An aspartate sits in a loop of the target, a CBS domain protein from Burkholderia, beside two helices rich in alanine, valine and isoleucine. A 90-residue helical minibinder was modelled against this site, and each edit was made on the working design, meaning the best sequence up to that point. All structures and outcomes described here were computed, and none was verified by experiment.

The target sequence was: MQRISQIMSRNVVRVAQHDSIHHAAQLMAAHDVVALPVCDGAEIVGIVTDRDIVTRVVAAGADGRTIVGDVASGPIVWCMEDDEIEVVRRQMAQLQVRRIPVISHERKLVGMVSIGDLATRCDVSERSAIGEVLDHLSQPS

The starting binder was: SRRERFEELGRRFFESRDPREKNEILREMLEVVREAGSREGAFLLIIFARLRFRDDEEFRRRLREAARAVRRAEAPDEAVYRVIEEELNR

Structure prediction before any mutation:
Amino acid sequence: MQRISQIMSRNVVRVAQHDSIHHAAQLMAAHDVVALPVCDGAEIVGIVTDRDIVTRVVAAGADGRTIVGDVASGPIVWCMEDDEIEVVRRQMAQLQVRRIPVISHERKLVGMVSIGDLATRCDVSERSAIGEVLDHLSQPS
Amino acid sequence: SRRERFEELGRRFFESRDPREKNEILREMLEVVREAGSREGAFLLIIFARLRFRDDEEFRRRLREAARAVRRAEAPDEAVYRVIEEELNR
């Protein structure tokens, strides 16, 4: 039985609430990610996506000095490092998210799981469940 | 103003479903950013370009390398703009 900790990405780039969205965008480009965990110290308090930034700028006139804390979406969804892959797969499908942060029992950010991680790091027998998650994520908004 | 122009371009980009129109909008954004000479529009240009070419692994690699070089102060911001411009001219 595979656990999330066995497939998660451990090199997690993150931002603080007071970081600018300019800084967040640079990190997204430099690390080729579309989402960044937002942390207060070691504790995750949110997630910010490239879509969050675009929406806030276009709809509300935010600029590069706007802080991540004012843009980040909520409620925060996460999984635990010892969760079973199947549980997380269903959670991602139900919540329609492409990336989910992984936390420890001490609420510290320890990793990140994406649809790509599920597609490339699981055995063949689990690929049909991954197909179901991808089908949910293909819907608009 | 340039801020208002960029906001209009962003709205058009977000609402468009046509890749060619998105490319045209990105070209206009690139011109605005270069004329301003400031970082204010640069982060938005980067986000919109990454949204437009998200399925292009080679573009993402080139952009990531340029962004890392700029972050390390090993290259000017123009290195990022050049990657975007080169992709638009393909």

Following F14L, the complex was predicted to be far more stable. The phenylalanine, in the binder's first helix, had only grazed target R51, V54 and T55, whereas leucine packed against V54 and V58. The smaller, branched side chain probably fitted these valines better than a flat ring did. F14L entered the working design.

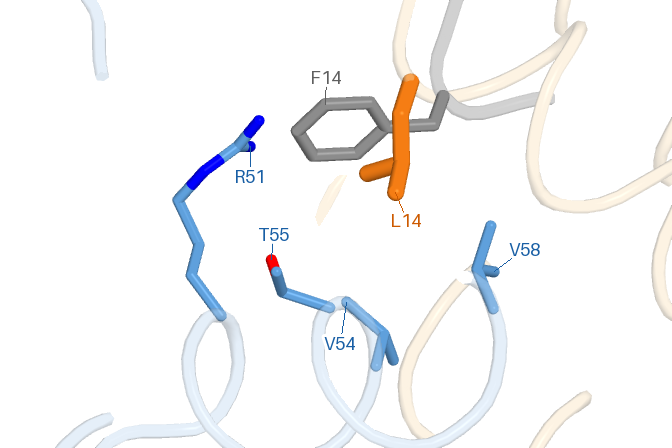
F14L is shown beside target R51, V54, T55 and V58, with the old side chain in gray, the new one in orange and target residues in blue. These views use one predicted model apiece and draw its polar contacts as dashes; only those that persist from model to model count as bonds in the text.

Computationally, the design carrying R71L bound very unfavorably compared with the working design. The arginine, in the fourth helix, had lain at the fringe of target H23, L27 and A30, and with leucine the binder could not be placed reliably. Such faint contacts did not explain so large a loss. The edit was dropped.

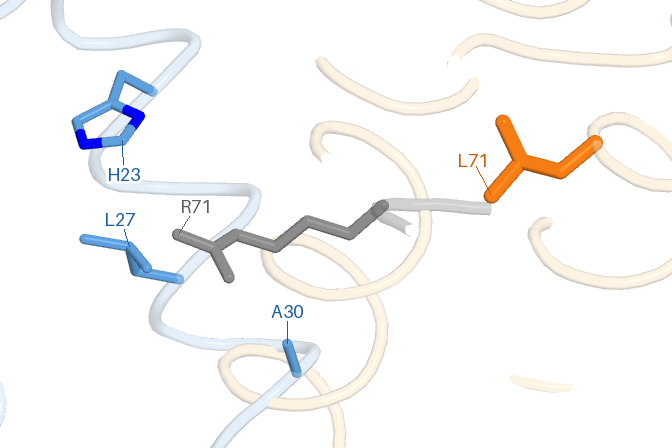
R71L is overlaid on the earlier pose, near target H23, L27 and A30.

The sequence containing R50K was predicted to bind more loosely. From the third helix, the arginine had formed a salt bridge with the target's loop aspartate, D32, and hydrogen bonds to the backbone of M28 and V33. Lysine kept the bridge and rested on target M28 and A29, but lost those hydrogen bonds, while binder E40 lost its bond to target G64. Arginine's several donor groups seemed to offer more than charge alone, and it was retained.

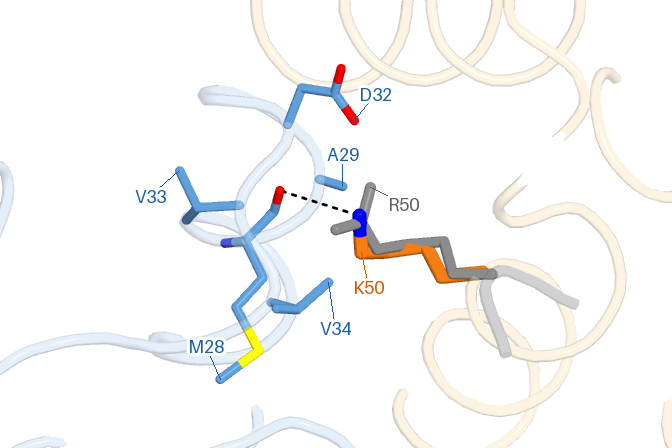
R50K is shown with target M28, A29, D32, V33 and V34.

Predicted binding held with R39K. This third-helix arginine had only skimmed target H22 and Q26, and lysine settled against H22. Both side chains are long and positive, and the position appeared to accept either. The working design was unchanged.

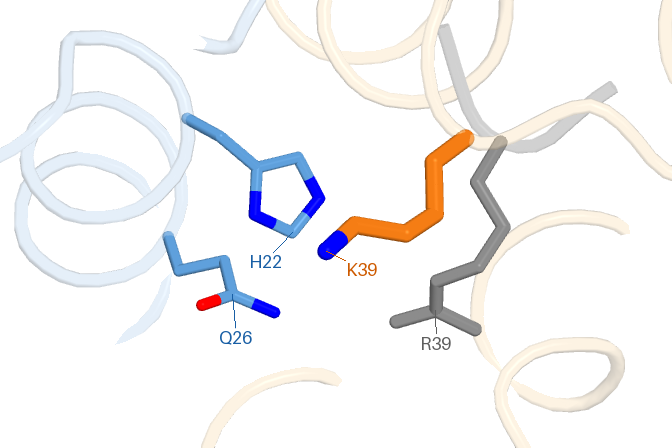
R39K is shown next to target H22 and Q26.

Checked in silico, R64N looked like a downgrade. The fourth-helix arginine had lain against target A30 and D32, forming a salt bridge with the latter. Asparagine instead made hydrogen bonds to D32 and the backbone of A29. A short, neutral amide apparently could not replace a long, positive side chain beside the aspartate, so the edit was set aside.

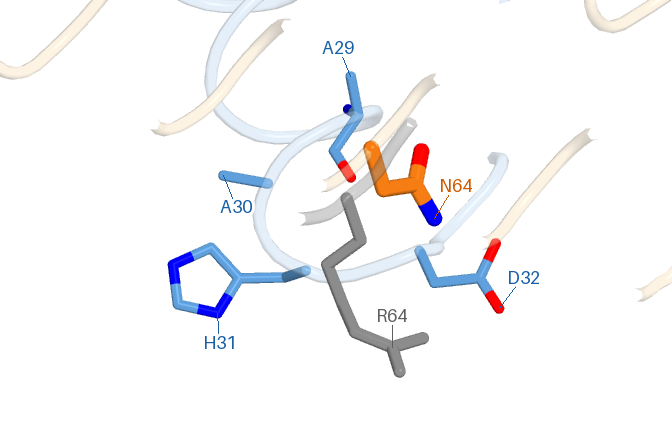
R64N is shown with target A29, A30, H31 and D32.

Following E7A+L51W, the modelled complex was more stable. Binder position 7, in the first helix, stayed in marginal contact with target V57, V58 and G61. In the third helix, leucine had scarcely reached target D50, R51 and V54, whereas tryptophan packed against them and hydrogen-bonded to D50. An indole offers both a broad face and a donor, which plausibly suited this mixed patch, although neither edit was tested alone. Both were carried forward.

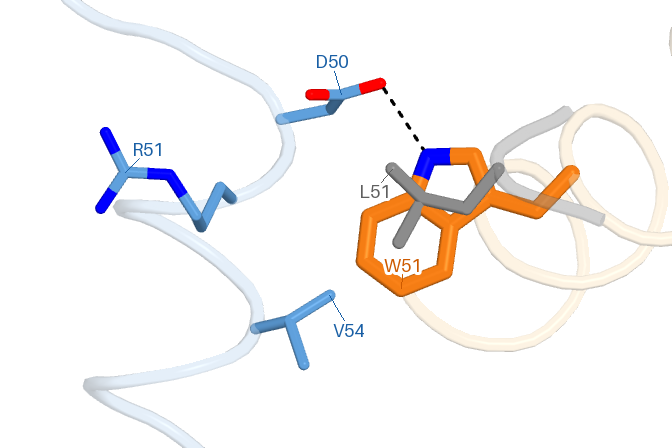
L51W is shown beside target D50, R51 and V54.

In the computation, the design carrying L44F bound favorably compared with the working design. The third-helix leucine had merely brushed target V54 and V57, but phenylalanine reached I21, A25, I53, V58 and G64, probably filling a hydrophobic hollow between the target's helices. The binder also shifted: its F6 met target V58, its A7 and R11 met target A59, and its F43 left target I21, I53 and V57. L44F joined the working design.

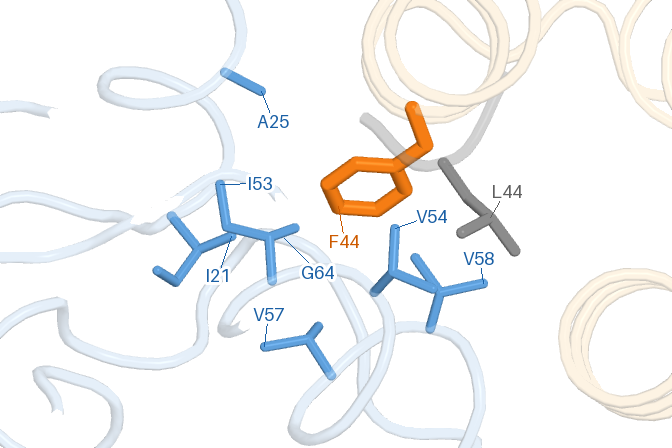
L44F is shown among target I21, A25, I53, V54, V57, V58 and G64.

The sequence containing R71L, now made on this newer background, was predicted to bind about as tightly as the working design. Arginine and leucine each rested on target Q26, so either seemed adequate there. The contrast with the earlier result suggested that the cost of an edit can depend on the surrounding sequence and pose. The arginine stayed.

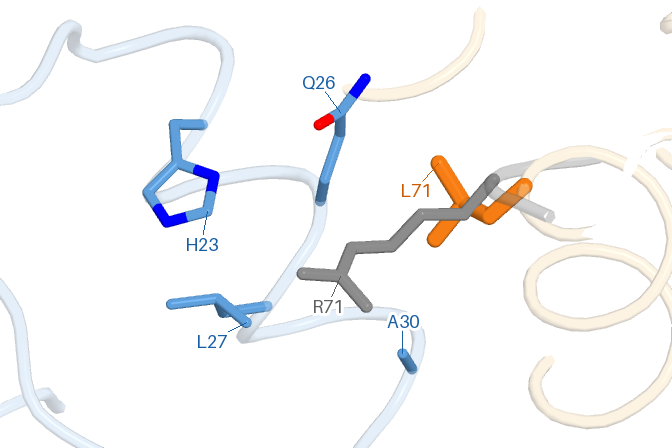
R71L is shown near target H23, Q26, L27 and A30.

Predicted binding worsened sharply with R11I+R50Q. Binder R11, in the first helix, had hydrogen-bonded to the backbone of target A59, while binder R50 had engaged target D32 and the backbone of M28 and V33. No dependable bound arrangement emerged. Isoleucine has no side-chain donor and glutamine no charge, so either could have contributed, and neither was kept.

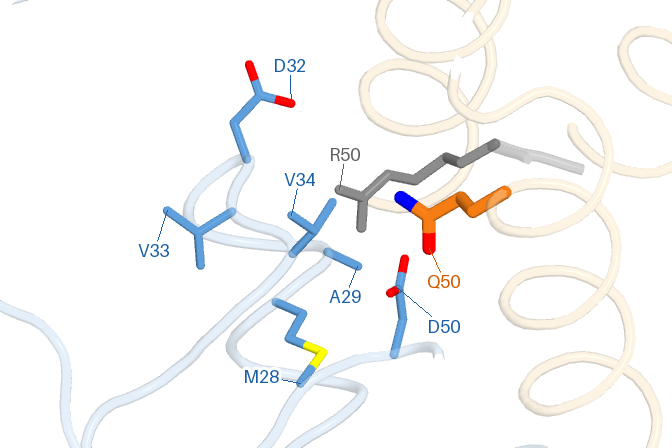
R50Q is shown with target M28, A29, D32, V33, V34 and D50.

In silico, R64Y+R68I looked like a severe downgrade. Both fourth-helix arginines had packed against target A30, with binder R64 also pairing with target D32 and binder R68 bonding to the backbone of target A30. The variant's position on the target was left uncertain. Removing positive charge near the aspartate was a likely cause, though the edits' effects could not be separated. Both were discarded.

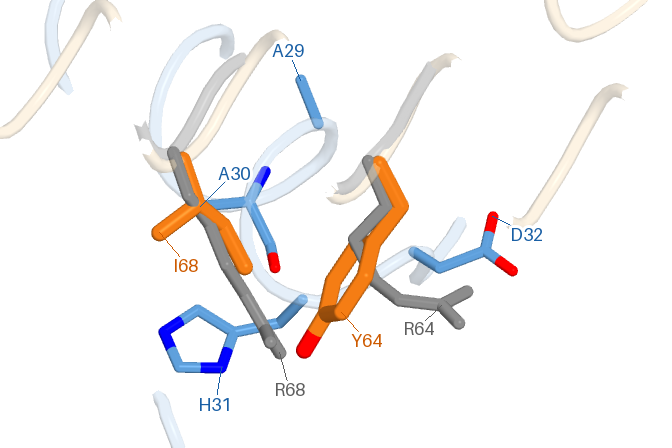
R64Y+R68I is overlaid on the earlier pose, beside target A29, A30, H31 and D32.

Following F43I, the complex was predicted to be less stable. The third-helix ring had covered target A25, Q26 and A29, whereas isoleucine touched H22, A25 and Q26, and binder R39 and E40 lost their packing on target H22. The ring probably lay along this helix better than a shorter, branched side chain could. Phenylalanine was retained.

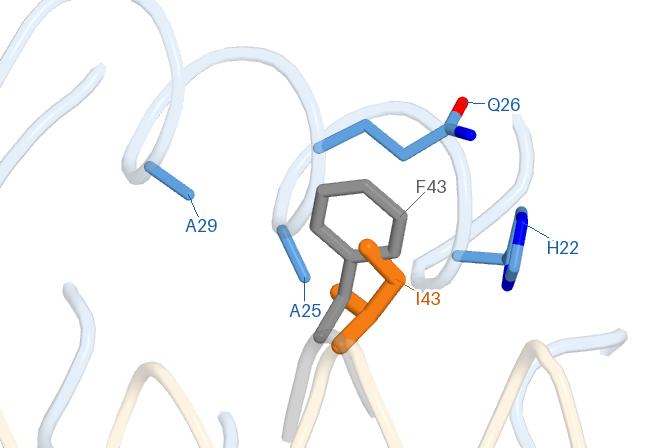
F43I is shown against target H22, A25, Q26 and A29.

Computationally, the design carrying E40H bound much less favorably than the working design. The third-helix glutamate had packed against target H22 and hydrogen-bonded to the backbone of G64. Histidine lay against target R65 instead, and the binder's first helix lost contacts with target V58 and A59. The glutamate may therefore have helped to set the orientation of the whole binder. The edit was rejected.

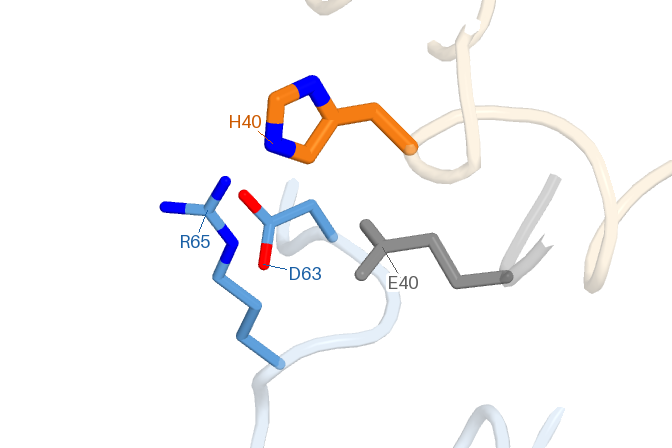
E40H is shown near target D63 and R65, with the old binder overlaid on the new pose.

Modelled binding held with R64K. Lysine packed along target A30, H31 and D32, though without the arginine's salt bridge. Read alongside the asparagine design, this suggested that length and positive charge mattered more here than that particular bridge. The working design kept its arginine.

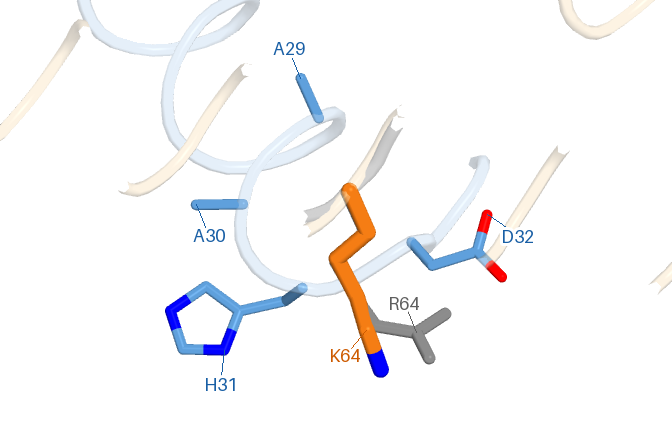
R64K is shown beside target A29, A30, H31 and D32.

Examined in silico, F43N appeared to be a large step down. With the ring that had covered target A25, Q26 and A29 gone, the binder found no convincing placement. Asparagine is small and polar, so it presumably lacked even the hydrophobic packing that isoleucine had supplied. It was not adopted.

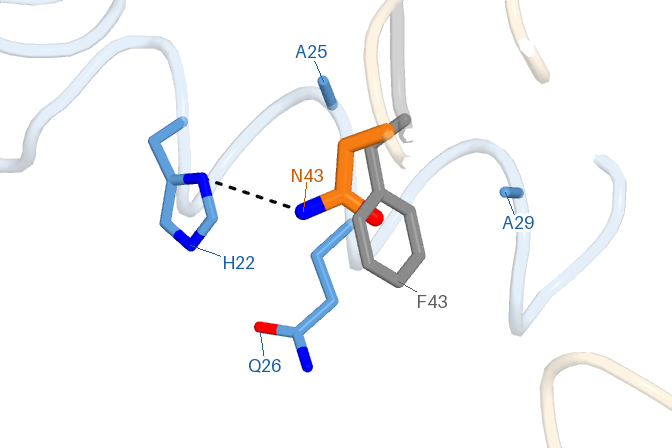
F43N is shown with target H22, A25, Q26 and A29.

Following E40V, the computed complex was far less stable. Valine touched target D63 in place of H22 and G64, and binder R3, F6 and A7 lost their packing on target G61, V58 and A59, respectively. As with histidine, the bond to the target backbone disappeared together with first-helix contacts, supporting an orienting role for the glutamate, which was kept.

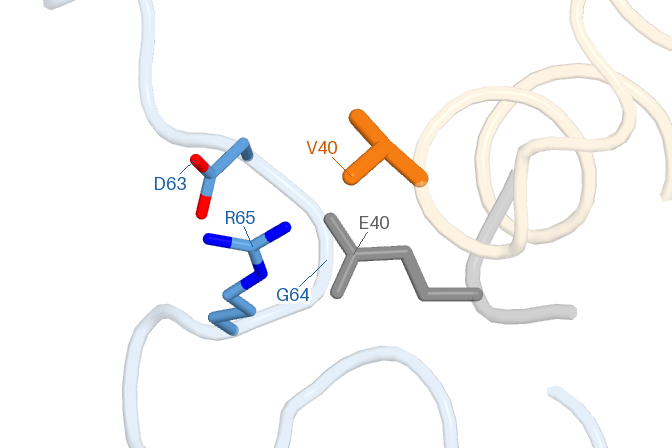
E40V is shown near target D63, G64 and R65, with the old binder overlaid on the new pose.

The design carrying F44W was computed to bind very unfavorably compared with the working design. Phenylalanine had nestled among target I21, A25, I53, V58 and G64, but tryptophan gave no trustworthy model of the complex. The hollow that leucine seemed to underfill was perhaps too small for an indole. The edit was dropped.

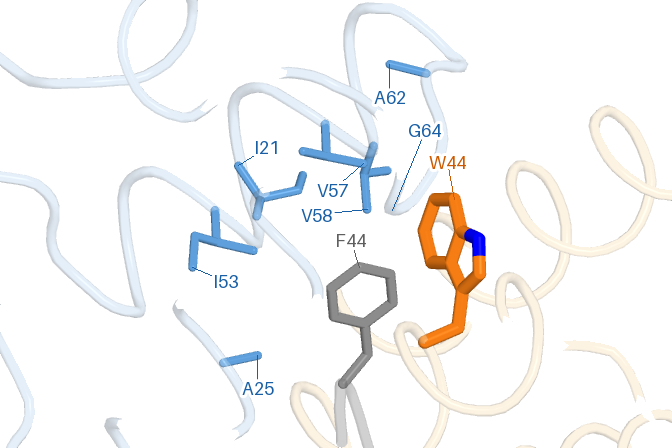
F44W is shown among target I21, A25, I53, V57, V58, A62 and G64.

The best design overall carried E7A+F14L+L44F+L51W and was predicted to bind far better than the start.

Its sequence was: SRRERFAELGRRFLESRDPREKNEILREMLEVVREAGSREGAFFLIIFARWRFRDDEEFRRRLREAARAVRRAEAPDEAVYRVIEEELNR

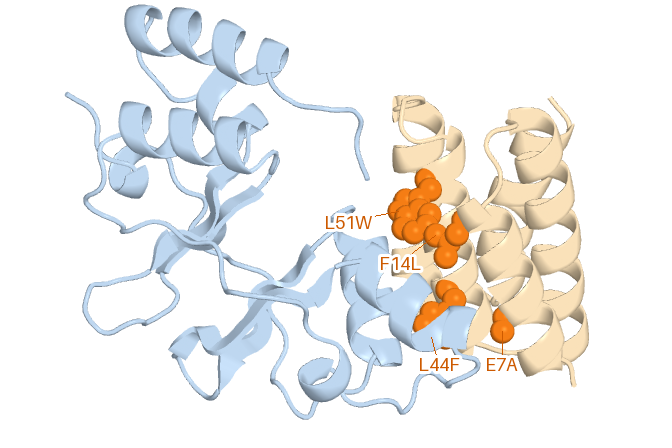
The whole final complex is shown with the target in pale blue, the binder in pale orange and the side chains that differ from the start as orange spheres.

The predictions favored a binder with hydrophobic side chains sized to the target's helices: leucine at position 14 against target V54, phenylalanine at 43 along target A25 and A29, and phenylalanine at 44 between target I21 and I53. Tryptophan at binder position 51, tested only together with alanine at 7, added packing and a hydrogen bond at target D50. Around this core, they favored arginine at binder position 50 and arginine or lysine at 64 beside target D32, with glutamate at binder position 40 reaching the backbone of target G64.

In the binder, they disfavored phenylalanine at 14, smaller residues at 43, leucine or tryptophan at 44, histidine or valine at 40, lysine at 50 and asparagine at 64, as well as removal of the arginine pairs at 11 and 50 or at 64 and 68. Position 39 accepted either arginine or lysine, while leucine at 71 was tolerated only in the later background, leaving arginine the safer choice there.